User: An aspartate lies among aromatic side chains at the site on my target, a C-type lectin domain-containing protein from Sar.

The target sequence is: MSLSASSVIVSGGGVRSVNQAYTAKEASEIPEGFAKVCRGQGWDTKSTWEKLNKGKSWYGAENGAYIYLNEMDGKWWIDAPSGEGVYIAKGDGSPSPVLSGWTPLDPSYAPVPTLTDTCS

The starting minibinder is: SREIEEIIRLLEELLKMDDEEEAKRQMREIARGLRAYGFPKAMRKFIVMFFSLVEEVEEAEYVSEELREKMREISELLIEVLEAELERERRRQ

Predicted structure:
């Protein structure tokens, strides 16, 4: 049995707003940035989040950046506070974000971050 | 736009394809169209998600029922968000 990390620290990413400490959030909470994007695009926030995240916990920073597993593509996503996706990494089946293997969604977002975690 | 309408058509056809090799060719054509069109950043999640699906299908030994379900789910969601983008384009005109 793998334990979920209780917190994750993202460091060294070129998109500085995601270099934060993140804590676990319940699936019933939806990141504000995600909701804002959905409203702007005409997508139903609750159903869209559920389709991607499928009832899993996620990780949120105080500034609104967030990390979640997209169950449809099997990848962890780090999103800026705006709800913009900036880094992705292939999941390994663990309930916690992978610590390496991150790819920027745009070359200007380089360098990719490193992650460290704690289990509780 | 005509590009978005064509991508939607290709996705709708993909949902009806039973043949594995035909479906793979269709997915590659859809991916090509998605790369060529300049979507707003908000759409990137779904576009990348489709690219991830293409990779998974290409790497698989065969298209399992589980993978077919993913193809359906991702294609249907992508159609939904592309239809919303068409509506936004029409309102801007």
């Amino acid at each position: 049995m793998s334990l979920s990390a209780s917190s994750v620290i993202v460091s060294g990413g070129g998109v500085r707003s995601v270099n934060q400490a993140y804590t676990a959030k319940e699936a019933s909470e939806i990141p504000e940035g995600f909701a804002k994007v959905c409203r702007g695009q005409g997508w139903d926030t609750k159903s869209t989040w559920e389709k991607l995240n499928k009832g899993k916990s996620w990780y949120g920073a105080e500034n609104g950046a967030y990390i979640y597993l997209n169950e449809m593509d099997g990848k962890w996503w780090i999103d800026a506070p705006s709800g913009e996706g900036v880094y992705i990494a292939k999941g390994d089946g663990s309930p916690s974000p992978v610590l390496s293997g991150w790819t920027p969604l745009d070359p200007s977002y380089a360098p990719v971050p490193t992650l460290t975690d704690t289990c509780s | 736009s005509r590009e978005i309408e064509e991508i939607i058509r290709l996705l709708e056809e993909l949902l009806k394809m039973d043949d594995e090799e035909e479906a793979k060719r269709q997915m590659r054509e859809i991916a090509r169209g998605l790369r060529a069109y300049g979507f707003p950043k908000a759409m990137r999640k779904f576009i990348v998600m489709f690219f991830s699906l293409v990779e998974e299908v290409e790497e698989a030994e065969y298209v399992s029922e589980e993978l077919r379900e993913k193809m359906r789910e991702i294609s249907e969601l992508l159609i939904e968000v592309l239809e919303a983008e068409l509506e936004r384009e029409r309102r801007r005109q």

How do they meet?

Expert: The binder uses helices 3 and 4. From helix 3, its K45 reaches that aspartate, target D79, while F46 and M49 rest on nearby hydrophobic residues. Helix 4 runs past target M72, W43 and Q41. All structures and binding effects here are computed rather than measured, and may be mistaken.

User: Does V81W in the binder improve its predicted affinity?

Expert: No, predicted affinity drops. V81 on helix 4 lies against target W43, and tryptophan does the same without finding another partner. The salt bridge from binder E73 to target K54 disappears, so the larger ring may shift the helix.

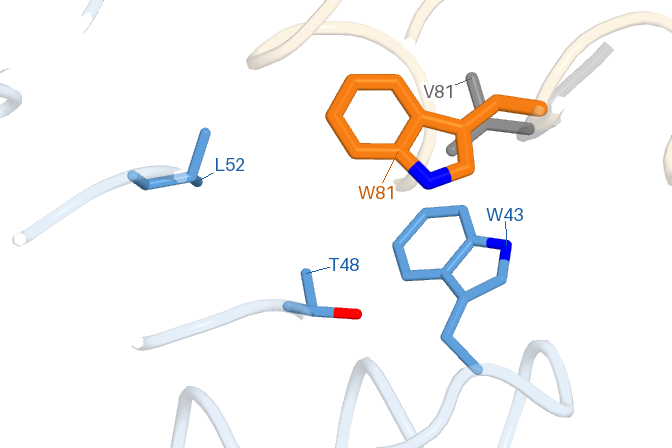
V81W near target W43, T48 and L52, with the old side chain gray, the new one orange and target residues blue. The close-ups each come from a single predicted structure, whose polar contacts are dashed; only those that persist from model to model count as bonds in the text.

User: True or false: K45A, I74Y and V81W together weaken predicted binding.

Expert: True, it is predicted to weaken. Alanine at 45 still touches target W77, but loses lysine's salt bridge to D79, hydrogen bond to Y68 and contact with F34. On helix 4, Y74 adds a hydrogen bond to the backbone of target M72, and W81 stays against target W43. Losing the lysine looks costly, though V81W already hurts alone.

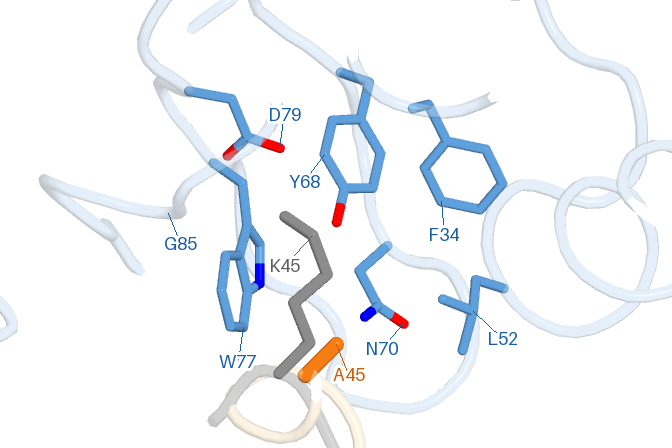
K45A with target F34, Y68, W77 and D79.

User: Would K70F tighten or loosen the modelled grip?

Expert: Neither, likely. K70 on helix 4 only grazes target M72, and phenylalanine only grazes target E71 and M72, so the ring seems to find little surface to cover. The starting design remains the running best.

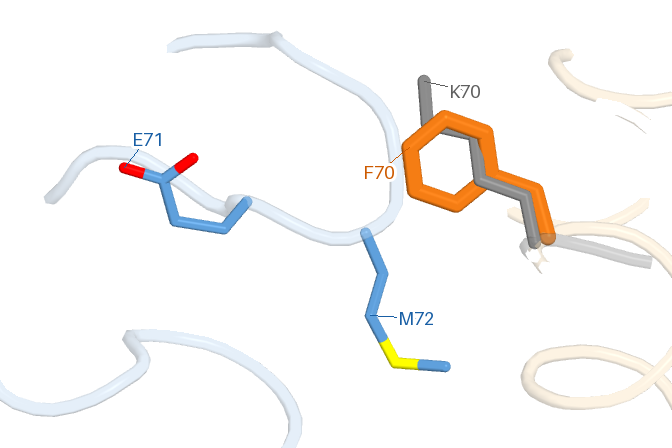
K70F beside target E71 and M72.

User: Do I74V and E85D improve predicted affinity?

Expert: No, it holds steady in the prediction. Both sit on helix 4. The shorter valine largely withdraws from target M72, while either acid at 85 hardly reaches target Q41. Binder M43 gains contact with target W43, and binder R88 loses a hydrogen bond to the backbone of target Q41, so small changes may cancel.

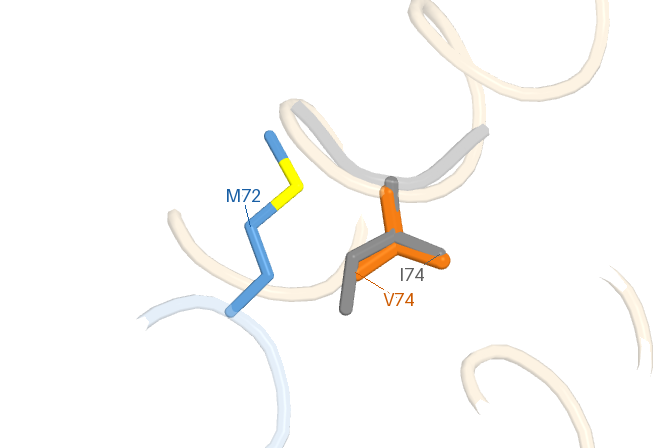
I74V beside target M72.

User: True or false: M49R makes this a weaker binder in the predictions.

Expert: True, it is predicted to be far weaker. M49 on helix 3 nestles among target L52, M72 and D73. The arginine design cannot be placed reliably, so its contacts are unknown. A plausible cause is the cost of burying a charge in a largely hydrophobic spot.

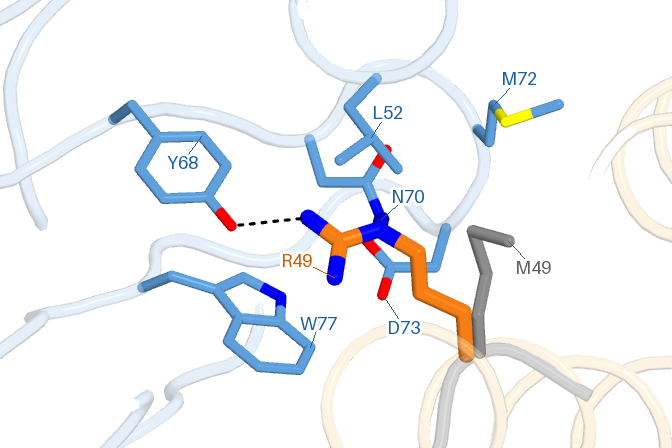
M49R with target L52, M72 and D73.

User: Would R44P with E55L tighten or loosen the predicted grip?

Expert: Loosen it greatly, by prediction. Binder R44 forms a salt bridge with target E84 and leans on target L105, whereas binder E55 merely brushes target K75. Neither replacement holds a consistent contact. Proline may also distort helix 3, but this design cannot separate the two substitutions.

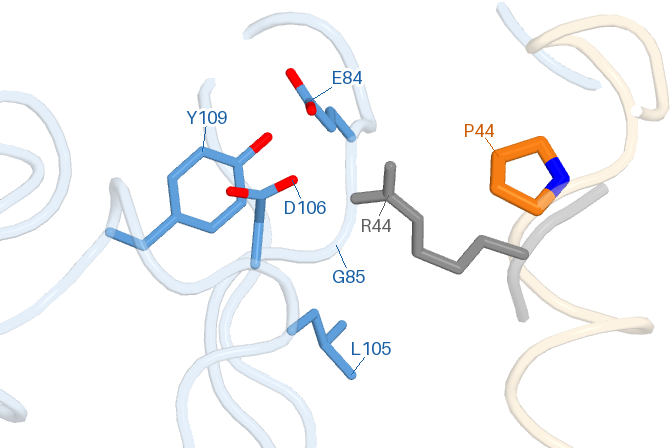
R44P with target E84, L105 and Y109.

User: Can you tell me whether A42G with E73A improves computed affinity?

Expert: No, computed affinity falls. Glycine removes the helix 3 methyl group that rests on target Q41, and alanine removes the helix 4 salt bridge to target K54. Either loss could account for the drop.

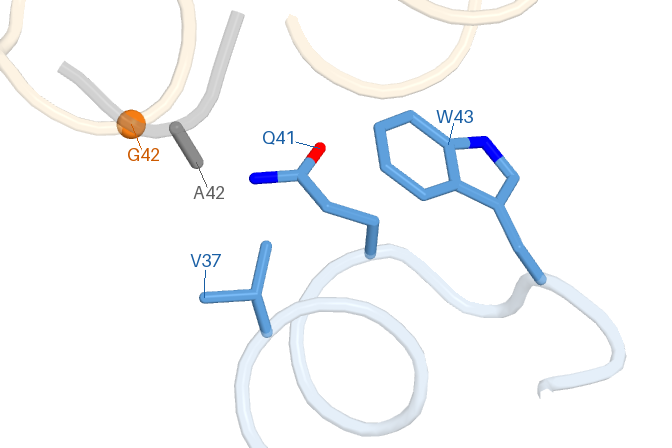
A42G near target V37, Q41 and W43.

User: True or false: E85M weakens predicted binding.

Expert: False; predicted binding barely shifts. E85 on helix 4 only skims target Q41, and methionine finds no lasting partner, as fits a position outside the main interface.

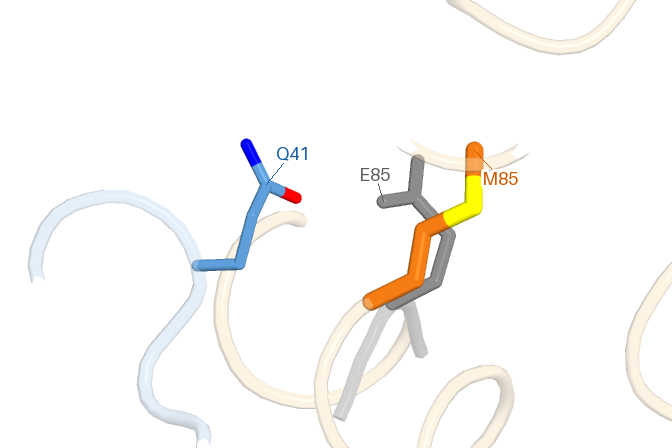
E85M beside target Q41.

User: Would K45R tighten or loosen the modelled grip?

Expert: Tighten it, in the model. Arginine keeps lysine's salt bridge to target D79, hydrogen bond to Y68 and packing against W77. It trades target F34 for L52 and adds a hydrogen bond to the backbone of target G83. Its broad, flat guanidinium group can serve several acceptors at once, which probably suits this pocket. Binder R44 also gains a salt bridge to target D106. This design becomes the running best.

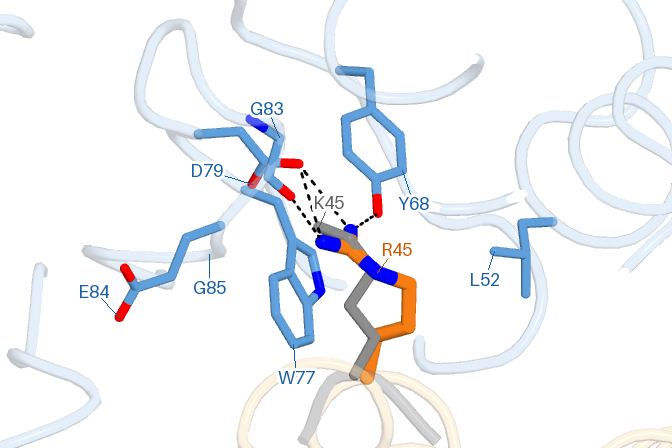
K45R with target Y68, W77, D79 and G83.

User: From there, does R45D improve predicted affinity?

Expert: No, predicted affinity declines. Aspartate still reaches target Y68 and W77, but loses the bond to target G83 and puts a negative charge near target D79. Repulsion in place of a salt bridge is the likely problem. R45 stays.

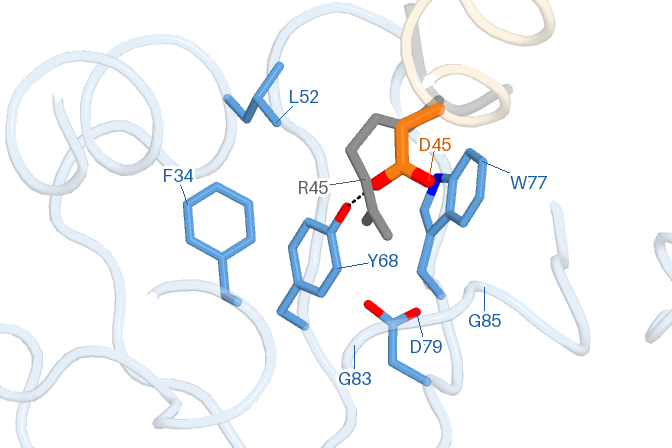
R45D with target Y68, W77 and D79.

User: True or false: R44Q, L77F and A84I together weaken predicted binding.

Expert: False, the design is predicted to bind more strongly. Q44 exchanges salt bridges with target E84 and D106 for a hydrogen bond to the backbone of target L105. On helix 4, F77 keeps leucine's contacts with target K51 and M72 and adds L52. I84 settles against target W43, which alanine scarcely reaches, while binder V81 loses that contact. Fuller hydrophobic packing may explain the gain, though no substitution is isolated. All three join K45R in the running best.

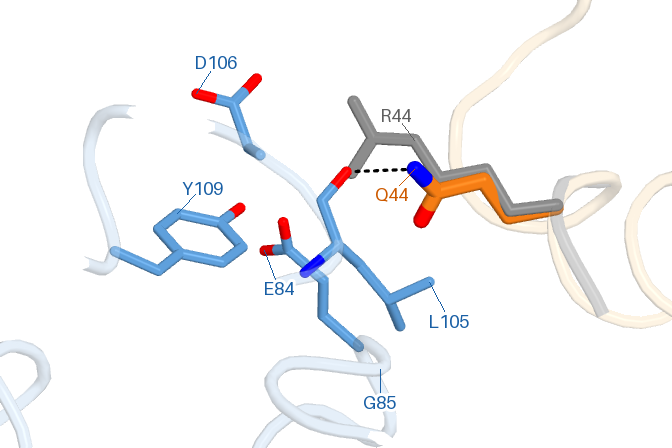
R44Q with target E84, L105 and D106.

User: Would A42G with K70Q tighten or loosen the predicted grip?

Expert: Loosen it, the prediction says. G42 gives up alanine's packing on target Q41, while Q70 gains a hydrogen bond to the backbone of target M72. Elsewhere some packing is gained, but binder Q44 loses its bond to target L105 and binder R45 its contact with target L52. These mixed changes point to no single cause.

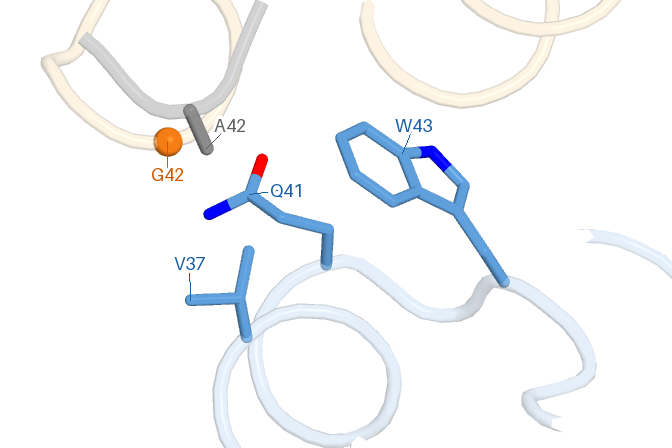
A42G with target V37, Q41 and W43.

User: Does R88K improve computed affinity?

Expert: No, computed affinity is steady. In the running best, R88 on helix 4 hydrogen-bonds to the backbone of target G40 and lies against target Q41. Lysine instead bonds to both the backbone and side chain of Q41. Either long donor seems adequate, and R88 is kept.

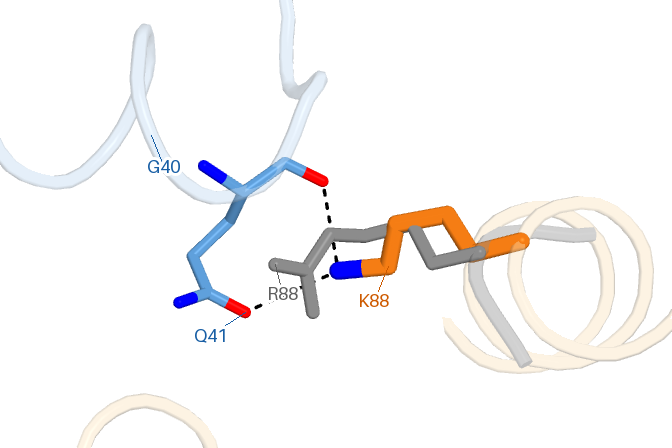
R88K beside target G40 and Q41.

User: True or false: A42L with E80V weakens modelled binding.

Expert: True, modelled binding becomes much weaker. Leucine at 42 touches target V37 as well as Q41, while valine on helix 4 loses E80's salt bridge to target K51. Leucine may be too bulky where helix 3 approaches the target, but the contacts alone don't explain so large a drop.

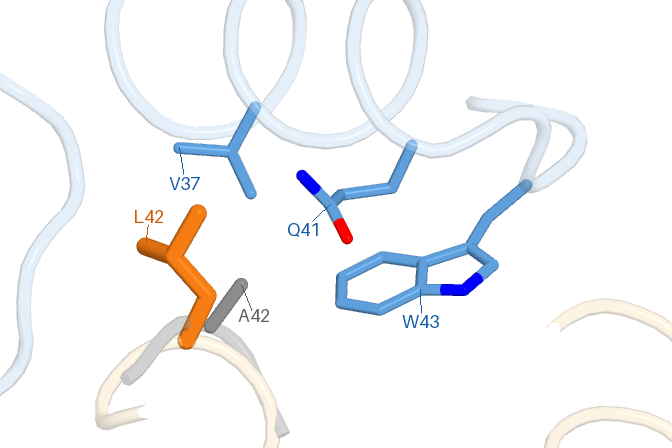
A42L with target V37, Q41 and W43.

User: Would F77M with E80A tighten or loosen the predicted grip?

Expert: Probably neither. Methionine keeps phenylalanine's contacts with target K51 and M72 but not L52, alanine loses the salt bridge to K51, and binder V81 regains target W43. That bridge looks dispensable here, which casts suspicion on the leucine or the valine itself in the previous design. The running best is unchanged.

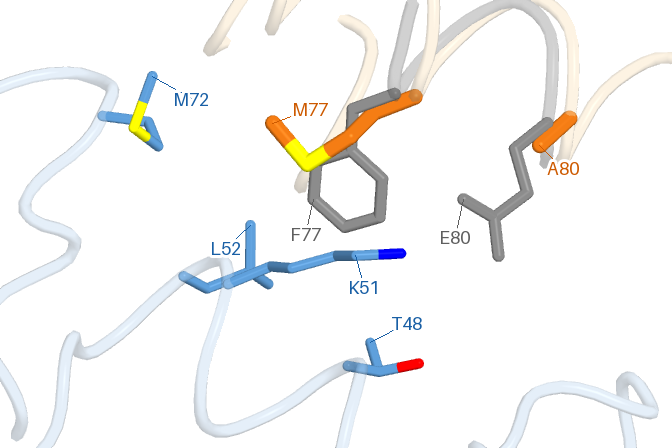
F77M and E80A with target T48, K51, L52 and M72.

User: Do S52R, K70H and E85K improve predicted affinity?

Expert: No, affinity is predicted to drop. S52 on helix 3 touches target D73 and hydrogen-bonds to target K75, whereas arginine reaches to target I88, T103 and P104. Binder H70 gains contacts with target M72 and D73, and binder K85 has no stable partner. Meanwhile binder R45 loses packing against target F34 and L52, and binder Q44 its bond to target L105. The new contacts may come at the expense of how helix 3 sits.

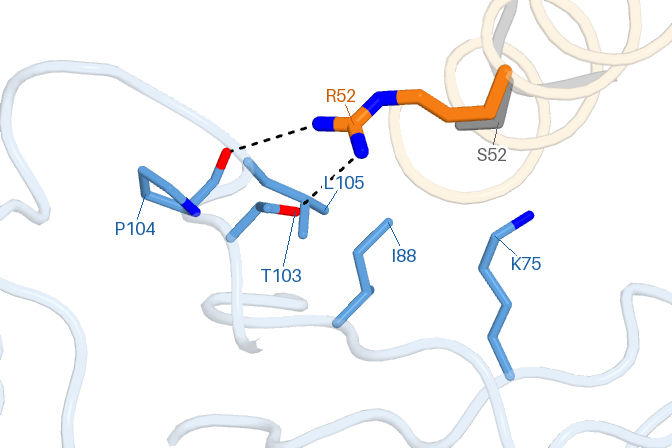
S52R, with the old binder laid onto the new pose, near target K75, I88, T103 and P104.

User: True or false: A42G with F46P weakens predicted binding.

Expert: False, predicted binding strengthens, and both substitutions enter the running best. G42 only brushes target Q41, where alanine packs, and P46 keeps phenylalanine's contact with target W43 but not L52. Nearby, binder Q44 moves its hydrogen bond from target L105 to the backbone of target G85, and binder V48 gains L105. The smaller residues may let helix 3 reseat, although their own contacts don't explain the gain. A42G also appears in two designs predicted to be weaker, so the proline or the pairing may matter, but F46P is never tried alone.

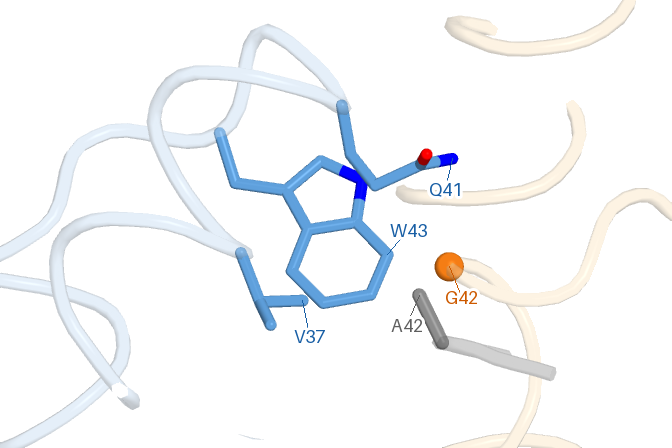
A42G beside target V37, Q41 and W43.

User: Which design is best overall?

Expert: The one carrying A42G, R44Q, K45R, F46P, L77F and A84I. It is predicted to bind far better than the start, with a confidently modelled interface.

Its sequence is: SREIEEIIRLLEELLKMDDEEEAKRQMREIARGLRAYGFPKGMQRPIVMFFSLVEEVEEAEYVSEELREKMREISEFLIEVLEIELERERRRQ

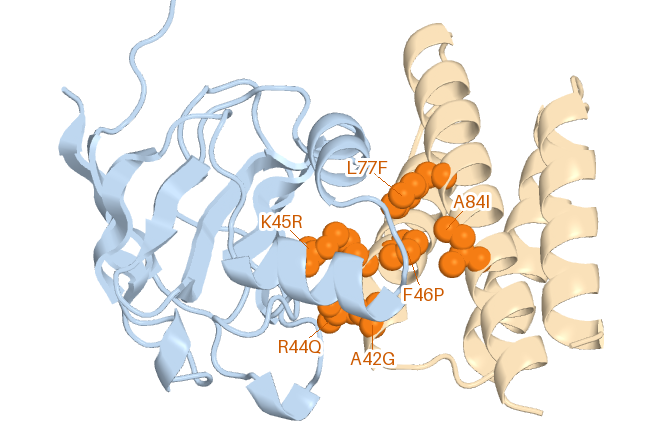
The whole final complex, with the target pale blue, the binder pale orange and side chains that differ from the start as orange spheres.

User: What does this target want from a binder?

Expert: On helix 3, the predictions favor arginine at 45, pairing with target D79, bonding to Y68 and G83, and lying against W77. They favor methionine at 49 against target L52 and M72, and glycine at 42 together with proline at 46 near target W43. Around these, binder Q44 and S52 supply hydrogen bonds to target G85 and K75.

On helix 4, they favor hydrophobic side chains, with 74 and 77 on target M72 and 81 and 84 on target W43. Binder E73 and E80 pair with target lysines, though the E80 bridge seems optional. Position 88 accepts arginine or lysine, and the substitutions tried at 70 and 85 bring no predicted gain.

The predictions argue against aspartate at binder position 45, arginine at 49 and tryptophan at 81. Less certainly, since each comes with other substitutions, they also disfavor leucine at 42, proline at 44, alanine at 45 and arginine at 52.